# A nanobody against a viral thioredoxin-like domain

The target is a viral thioredoxin-like fold domain-containing protein.

Target sequence: MKLATASWCVNCTPVKKYIEKHKLNIELLDIDKDMDEARKAGVRSIPALILEGKVSHIGAEQIINYLEEK

Starting nanobody: QVQLQESGGGLVQAGGSLRLTCALSERDSDRLILGWFRQPPGKEREFVASLSWSTGTTHYTDSVKGRFTISRDNAENTLYLQMNSLKTEDTAVYYCAAITVVDSKFLFIRWYWGQGTQVTVSS

A model of the two together, with the target as the first chain:
């Protein structure tokens, strides 16, 4: 499970803070650094949650809701 | 819409240097991430380096750190890759790439690719 993000992404901040607060084991996929992995996963917006190499949820609200239920 | 054109590839001996150039036709976003990728013979395309246009922040894959430098020229709307201490493993088609951010309400990203330039490093 990975979070597609960037250092300049203001909309990503709530998700990053949620992950830190709850100490979730989620790897960050930085689109500045991991551009090709983001392309292969189908990332078209950030933040995006990636499950099994594919985007599953987009936007902070959807991602946090998913993480709370799982 | 961004169009990308690479140049500067060629044949070079191991230990040598090359400088790749990527000309951008225009910029349509303040949040532009530029990068270089390469595809070695018989392998998948892999990340080499990236540069955030707005922040100037750079990133490199481990195998090129200390040897390659990504840079830009705002006046000429151009991205560069300076490749020093070249190895035979660096032989690949090198691609310039760009991500633009569209619509600040929704952070949508769009990918653009150049046609590629061949770099061949002989022993």
């Amino acid at each position: 499970m990975k979070l597609a993000t960037a250092s300049w992404c203001v909309n990503c901040t709530p998700v990053k803070k949620y992950i830190e607060k709850h100490k979730l084991n989620i790897e960050l996929l930085d689109i500045d650094k991991d551009m090709d992995e983001a392309r292969k996963a189908g990332v078209r917006s950030i933040p995006a949650l990636i499950l099994e190499g594919k985007v599953s949820h987009i936007g902070a609200e959807q991602i946090i809701n998913y993480l709370e239920e799982k | 819409q961004v169009q990308l054109q690479e140049s500067g590839g060629g044949l070079v001996q191991a230990g040598g240097s090359l400088r790749l150039t990527c000309a951008l036709s225009e910029r349509d976003s303040d949040r532009l991430i530029l990068g270089w990728f390469r595809q070695p013979p018989g392998k998948e395309r892999e990340f080499v380096a990236s540069l955030s246009w707005s922040t100037g922040t750079t990133h490199y894959t481990d195998s090129v750190k200390g040897r390659f430098t990504i840079s830009r020229d705002n006046a000429e709307n151009t991205l560069y890759l300076q490749m020093n201490s070249l190895k035979t493993e660096d032989t690949a088609v090198y691609y310039c790439a760009a991500i633009t951010v569209v619509d600040s309400k929704f952070l949508f990203i769009r990918w653009y690719w150049g046609q590629g330039t061949q770099v061949t490093v002989s022993s």

The starting design does not settle into any reliable position on the target. All structures here are computed, and each change in binding reflects a prediction about the variant's interface rather than a measurement. Numbering is sequential along each chain, and mutations are always in the binder.

## CDR1 and CDR3

Trial 1 changes R to Y at position 31, in CDR1, and I to L at position 109, in CDR3. Our calculations indicate that the pair is about neutral toward complex formation. The placement remains uncertain, so there are no dependable contacts to compare. The starting design stays the running best.

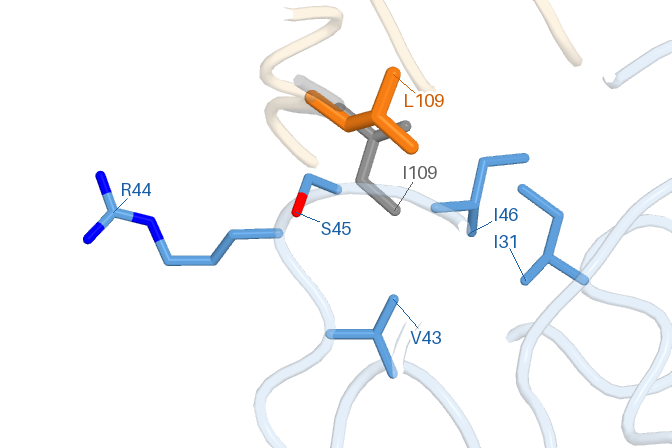
I to L at position 109 near target V43, R44 and S45, with the old side chain gray, the new one orange and target residues blue. In every panel, a dashed line is a polar contact in that particular model; the text goes by what most predictions agree on, which may be fewer bonds.

Trial 2 changes R to S at position 31 and I to S at position 109. What these mutations produce is weaker predicted binding, and they are dropped. Serine offers less surface to bury than either original residue, but without a settled pose that explanation is a guess.

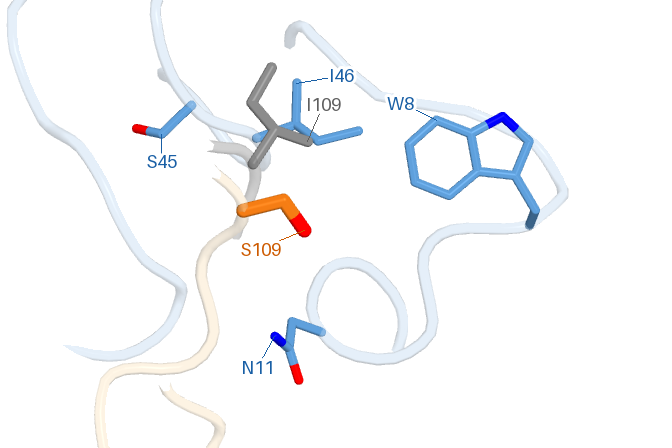
I to S at position 109 near target W8, N11, S45 and I46, with the old binder laid onto the new pose.

Trial 3 changes L to M at position 107 and F to R at position 108, both in CDR3. Following these mutations, the binder is expected to bind more tightly, and it becomes the running best. A defined pose emerges, in which binder M107 rests against target C9, N11 and I46 and forms a backbone hydrogen bond with that isoleucine. Binder R108 only grazes target R44 and S45. Flexible methionine may help the backbones meet, although the two mutations cannot be credited separately.

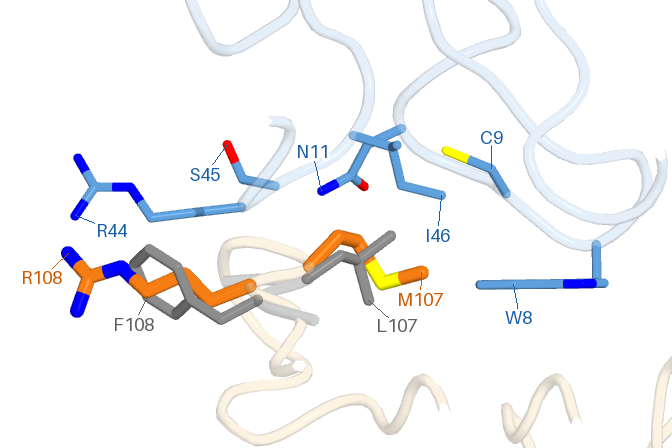
L to M at position 107 and F to R at position 108, with target C9, N11, R44, S45 and I46.

## CDR2 and the CDR3 backbone

Trial 4 changes S to F at position 50, in CDR2, and I to F at position 109. For this binder, predicted association is disfavored relative to the running best. Before the change, binder S50 hydrogen-bonds to the backbone of target D32, while binder I109 lies against target R44 and pairs with its backbone. Afterward the pose is uncertain. Losing the hydroxyl or accommodating the new rings could be responsible.

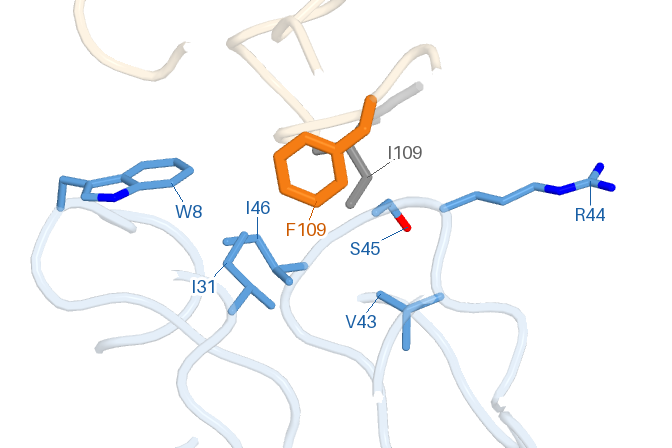
I to F at position 109, with target W8, I31, V43 and R44.

Trial 5 changes S to D at position 50, S to R at position 54 and I to V at position 109. The computed effect on binding is detrimental, and no reliable pose remains. Binder S54 had only brushed target W8. Aspartate at 50 cannot donate serine's hydrogen bond and may be repelled by target D32, while valine at 109 offers less packing surface. None of these mutations is kept.

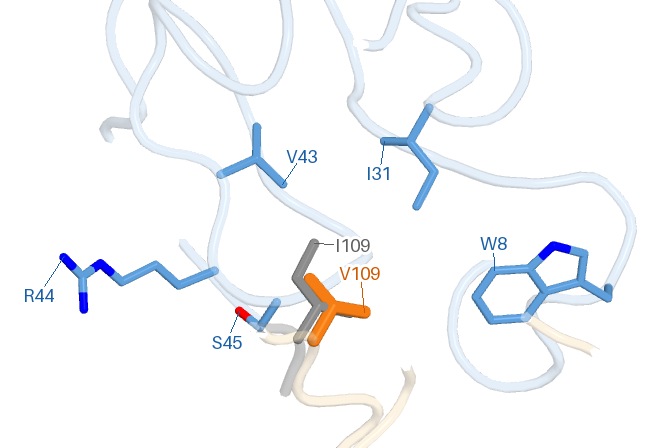
I to V at position 109, with target I31, V43, R44 and S45.

Trial 6 changes F to T at position 106, in CDR3, and I to L at position 109. This variant shows a predicted gain in affinity and becomes the running best. Binder T106 skims target N11, S45 and I46, as phenylalanine did. Binder L109 keeps the backbone bond to target R44 and extends its packing to target S45.

Elsewhere, binder L32 replaces binder R31 and I33 against target W8, and the framework's F37 and F47 meet target R39 and D36, respectively. The benefit may lie in this broader reseating.

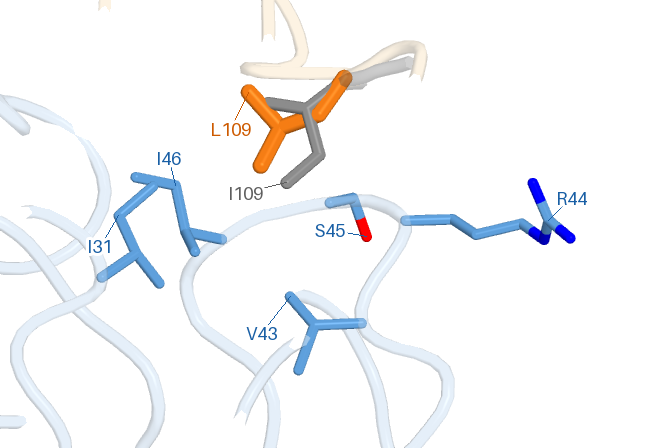
I to L at position 109, with target R44, S45 and I46.

Trial 7 changes S to N at position 52, in CDR2, and A to P at position 97, in CDR3. Our calculations indicate that the pair strongly disfavors complex formation. Binder S52 had hydrogen-bonded to target D32, which N52 hardly reaches. Binder P97 presses more closely on target M35 than alanine did, but the framework packing just gained is lost, and binder R45 approaches the like-charged target R39. The missing bond or proline's backbone constraint may explain the decline.

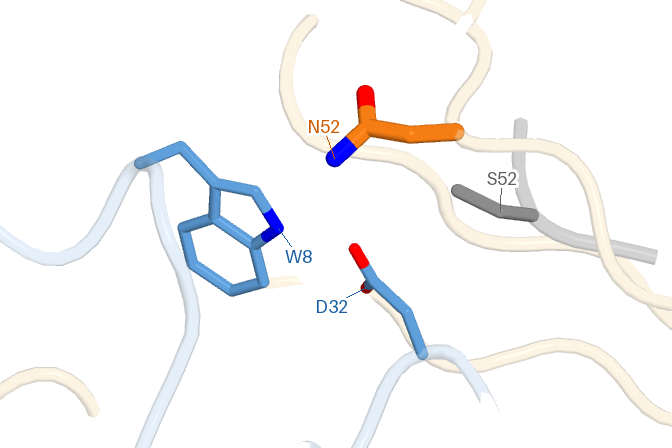
S to N at position 52, with target W8 and D32.

## The surface from target W8 to R39

Trial 8 changes L to R at position 32, in CDR1. What this mutation produces is tighter predicted binding, and it is carried forward. Both side chains lie against target W8, but arginine's flat, charged tip can interact favorably with an aromatic ring, which may be its advantage. CDR3 also gains packing, with binder M107 on target C9 and binder L109 on target W8 and I46.

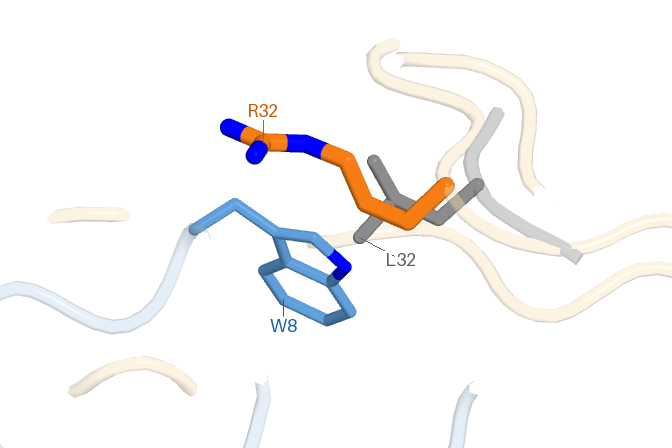
L to R at position 32, with target W8.

Trial 9 changes I to T at position 33, in CDR1, S to Y at position 50 and L to Y at position 109. Following these mutations, the binder is expected to bind less tightly. Binder T33 trades isoleucine's packing on target I31 and M35 for hydrogen bonds to target W8 and D32. Binder Y50 lies on target D32, whereas serine touched target M35, and binder Y109 additionally reaches target I31 and V43. The pose shifts, however, costing framework contacts with target D36 and R39 and the bond from binder S52 to target D32. Those losses may outweigh the gains.

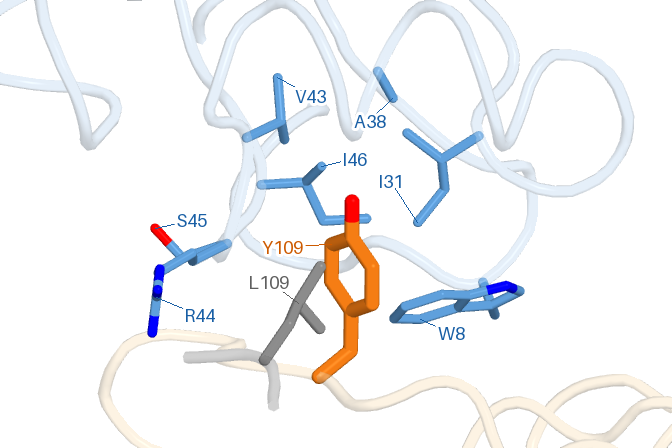
L to Y at position 109, with target W8, I31, V43 and R44.

Trial 10 changes only L to Y at position 109. For this binder, predicted association is strongly disfavored relative to the running best. The tyrosine gains target I31 and V43, hydrogen-bonding to the latter's backbone, but gives up target W8 and I46. Binder F37, S50 and S52 also lose contacts. In these surroundings, the ring seems to be accommodated at the expense of the wider interface.

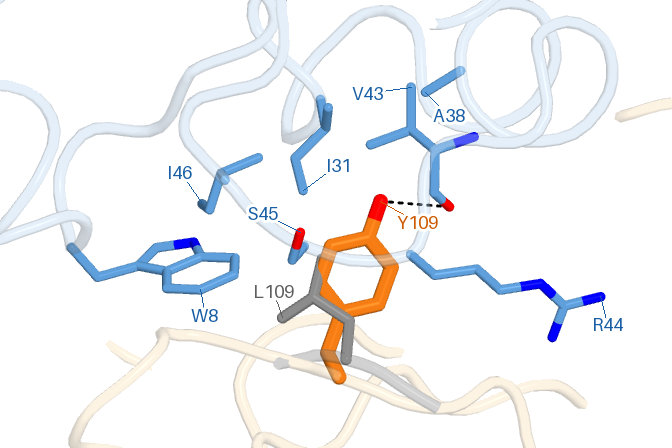
L to Y at position 109, with target W8, I31, V43 and I46.

Trial 11 changes S to Y at position 50 and W to D at position 111, in CDR3. The computed effect on binding is severely detrimental, and the pose becomes uncertain. Binder W111 had covered target M35, A38 and R39 and hydrogen-bonded to the backbone of target V43. Removing that large anchor while adding bulk at position 50, also beside target M35, may be too disruptive. The running best remains that of trial 8.

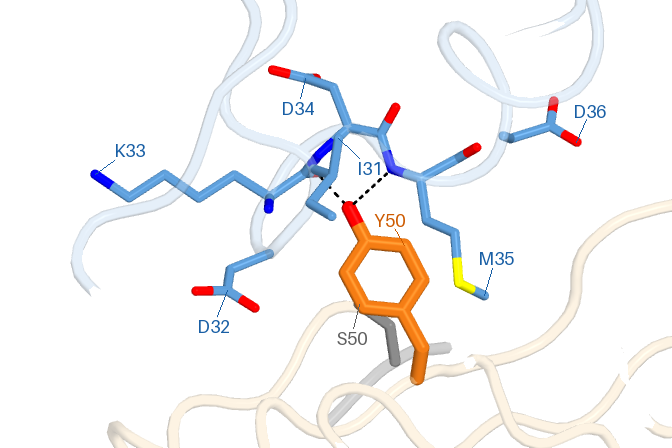
S to Y at position 50, with target D32, K33, M35 and D36.

Trial 12 changes I to T at position 33, L to Y at position 109 and W to D at position 111. This variant shows a predicted gain in affinity and becomes the running best. Binder T33 hydrogen-bonds to target W8 and D32. Binder Y109 moves off target W8 and I46 onto target I31 and V43, keeping its backbone bond to target R44. Binder D111 exchanges tryptophan's packing for a salt bridge with target R39. In the framework, R45 forms a salt bridge with target D36, though it also nears target R39.

Each mutation has already appeared in a variant that lost ground, so context matters. Both W111 and Y109 contact target V43 when present, and removing the tryptophan may make room for the tyrosine.

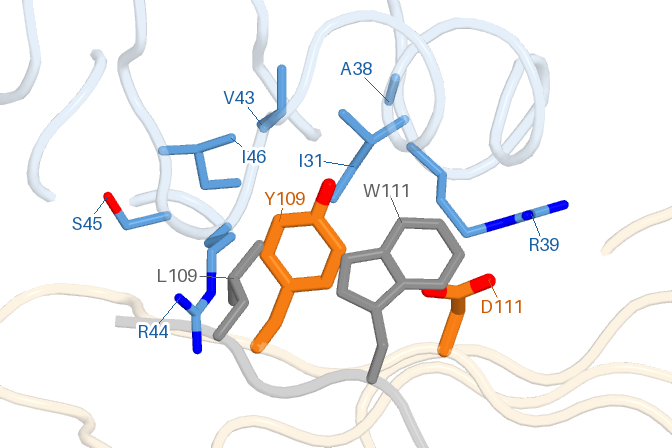
L to Y at position 109 and W to D at position 111, with target I31, R39, V43 and R44.

## Target W8 and the loop around target R44

Trial 13 changes T to I at position 33, V to S at position 101 and R to E at position 108. Our calculations indicate that the set strongly disfavors complex formation, leaving no dependable pose. Isoleucine cannot make threonine's side-chain hydrogen bonds to target W8 and D32, and serine is a poor substitute for valine's packing on that tryptophan. These losses plausibly outweigh any relief of repulsion between binder R108 and target R44.

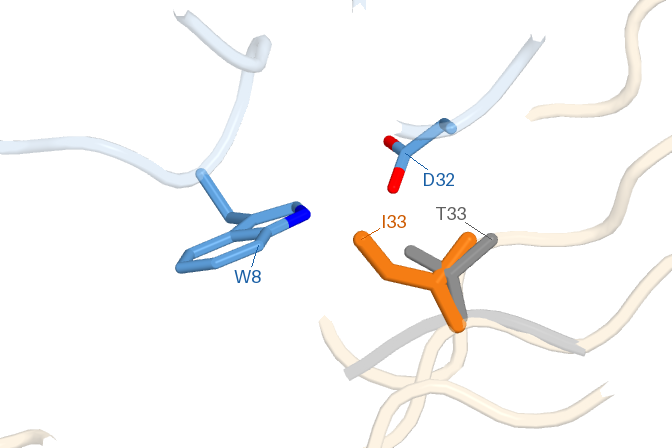
T to I at position 33 near target W8 and D32, with the variant laid onto the earlier design's pose.

Trial 14 changes Y to V at position 109. What this mutation produces is much weaker predicted binding. Valine keeps the backbone bond to target R44 and touches target W8 and I46, but loses the packing on target I31, V43, R44 and S45. With W111 gone, the interface appears to depend on tyrosine's reach.

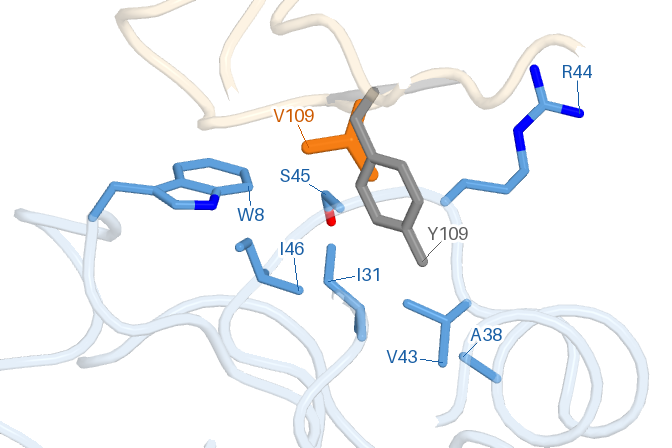
Y to V at position 109, with target W8, I31, V43, R44 and I46.

Trial 15 changes R to P at position 108 and Y to D at position 109. Following these mutations, the binder is expected to bind far less tightly. It adopts a different pose, in which binder P108 makes no lasting contact and D109 only brushes target R44. Complementary charge seems unable to replace the ring's packing and the backbone bond, and proline may also distort the loop.

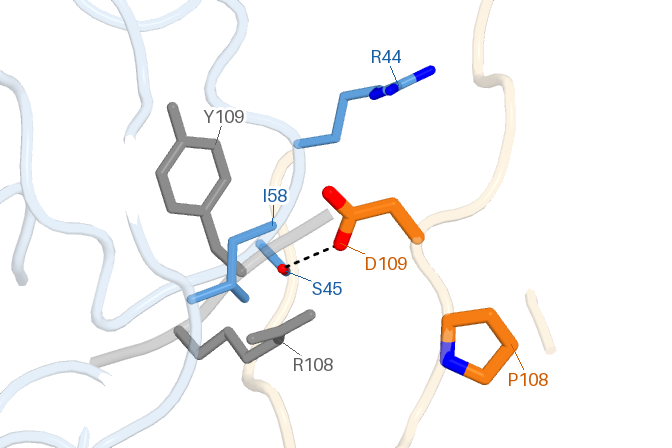
R to P at position 108 and Y to D at position 109 near target R44, S45 and I58, with the old binder laid onto the new pose.

Trial 16 changes H to N at position 59, in CDR2, and R to K at position 108. For this binder, predicted association is on par with the running best, which is retained. Binder N59 rests on target K33 as histidine did, and K108 keeps a positive charge near target R44. Binder R45 moves away from target R39 without evident benefit.

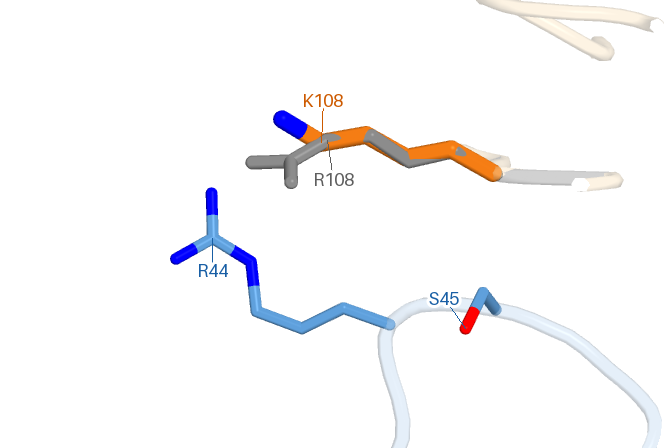
R to K at position 108, with target R44 and S45.

Trial 17 changes R to I at position 32 and R to E at position 108. The computed effect on binding is detrimental. Binder I32 still contacts target W8, and E108 ends the like-charge pairing with target R44 but only grazes it, forming no salt bridge. The result fits trial 8's preference for arginine at 32, though glutamate may share the cost.

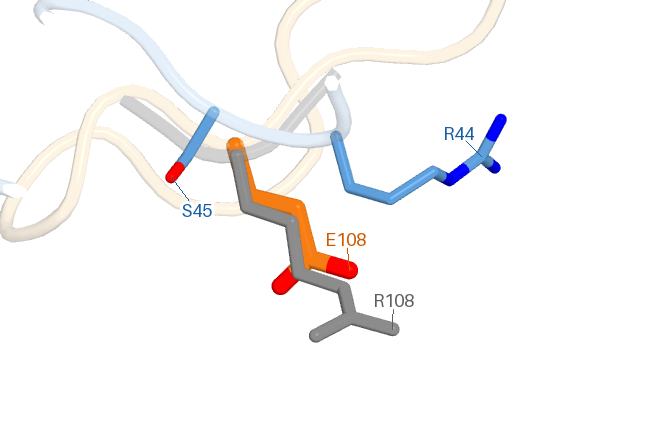
R to E at position 108, with target R44 and S45.

## The interface as a whole

The overall best is the design from trial 12, which combines the mutations kept in trials 3, 6, 8 and 12. Its predicted binding is far better than that of the starting design, and its modelled interface is well defined.

Final sequence: QVQLQESGGGLVQAGGSLRLTCALSERDSDRRTLGWFRQPPGKEREFVASLSWSTGTTHYTDSVKGRFTISRDNAENTLYLQMNSLKTEDTAVYYCAAITVVDSKTMRYRDYWGQGTQVTVSS

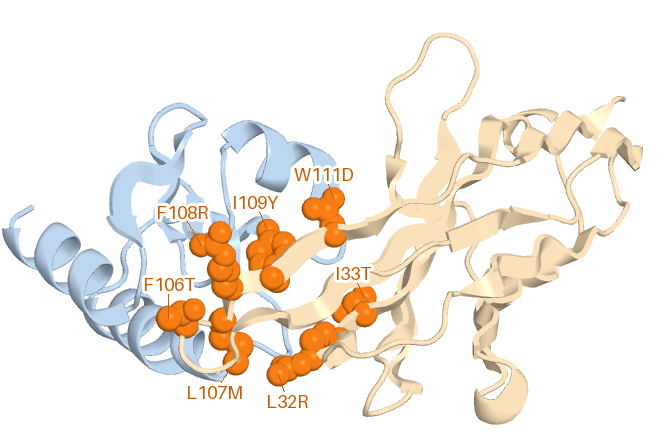
The final complex, with the target pale blue, the binder pale orange and side chains that differ from the start as orange spheres.

The predictions favor a CDR3 that pairs its backbone with the target's loop, binder M107 with target I46 and binder Y109 with target R44. Position 107 suits a flexible hydrophobic side chain. Tyrosine at 109 covers target I31 and V43, but is favored only alongside a small hydrogen-bonding residue at 33 (threonine) and an acid at 111 (aspartate) facing target R39.

Target W8 is best served by arginine at binder position 32, with hydrophobic support from binder I99, V101 and M107. The framework contributes too, with F37 and F47 on target K33, F37 and W113 on target M35, and R45 paired with target D36.

The predictions argue against small or acidic residues at 109, and against tyrosine there while W111 remains. Every variant with a bulky or acidic residue at 50, or proline at 97 or 108, also fares worse, although always with other mutations present. At 108 they tolerate arginine or lysine despite the nearby target R44, and give no support for reversing that charge.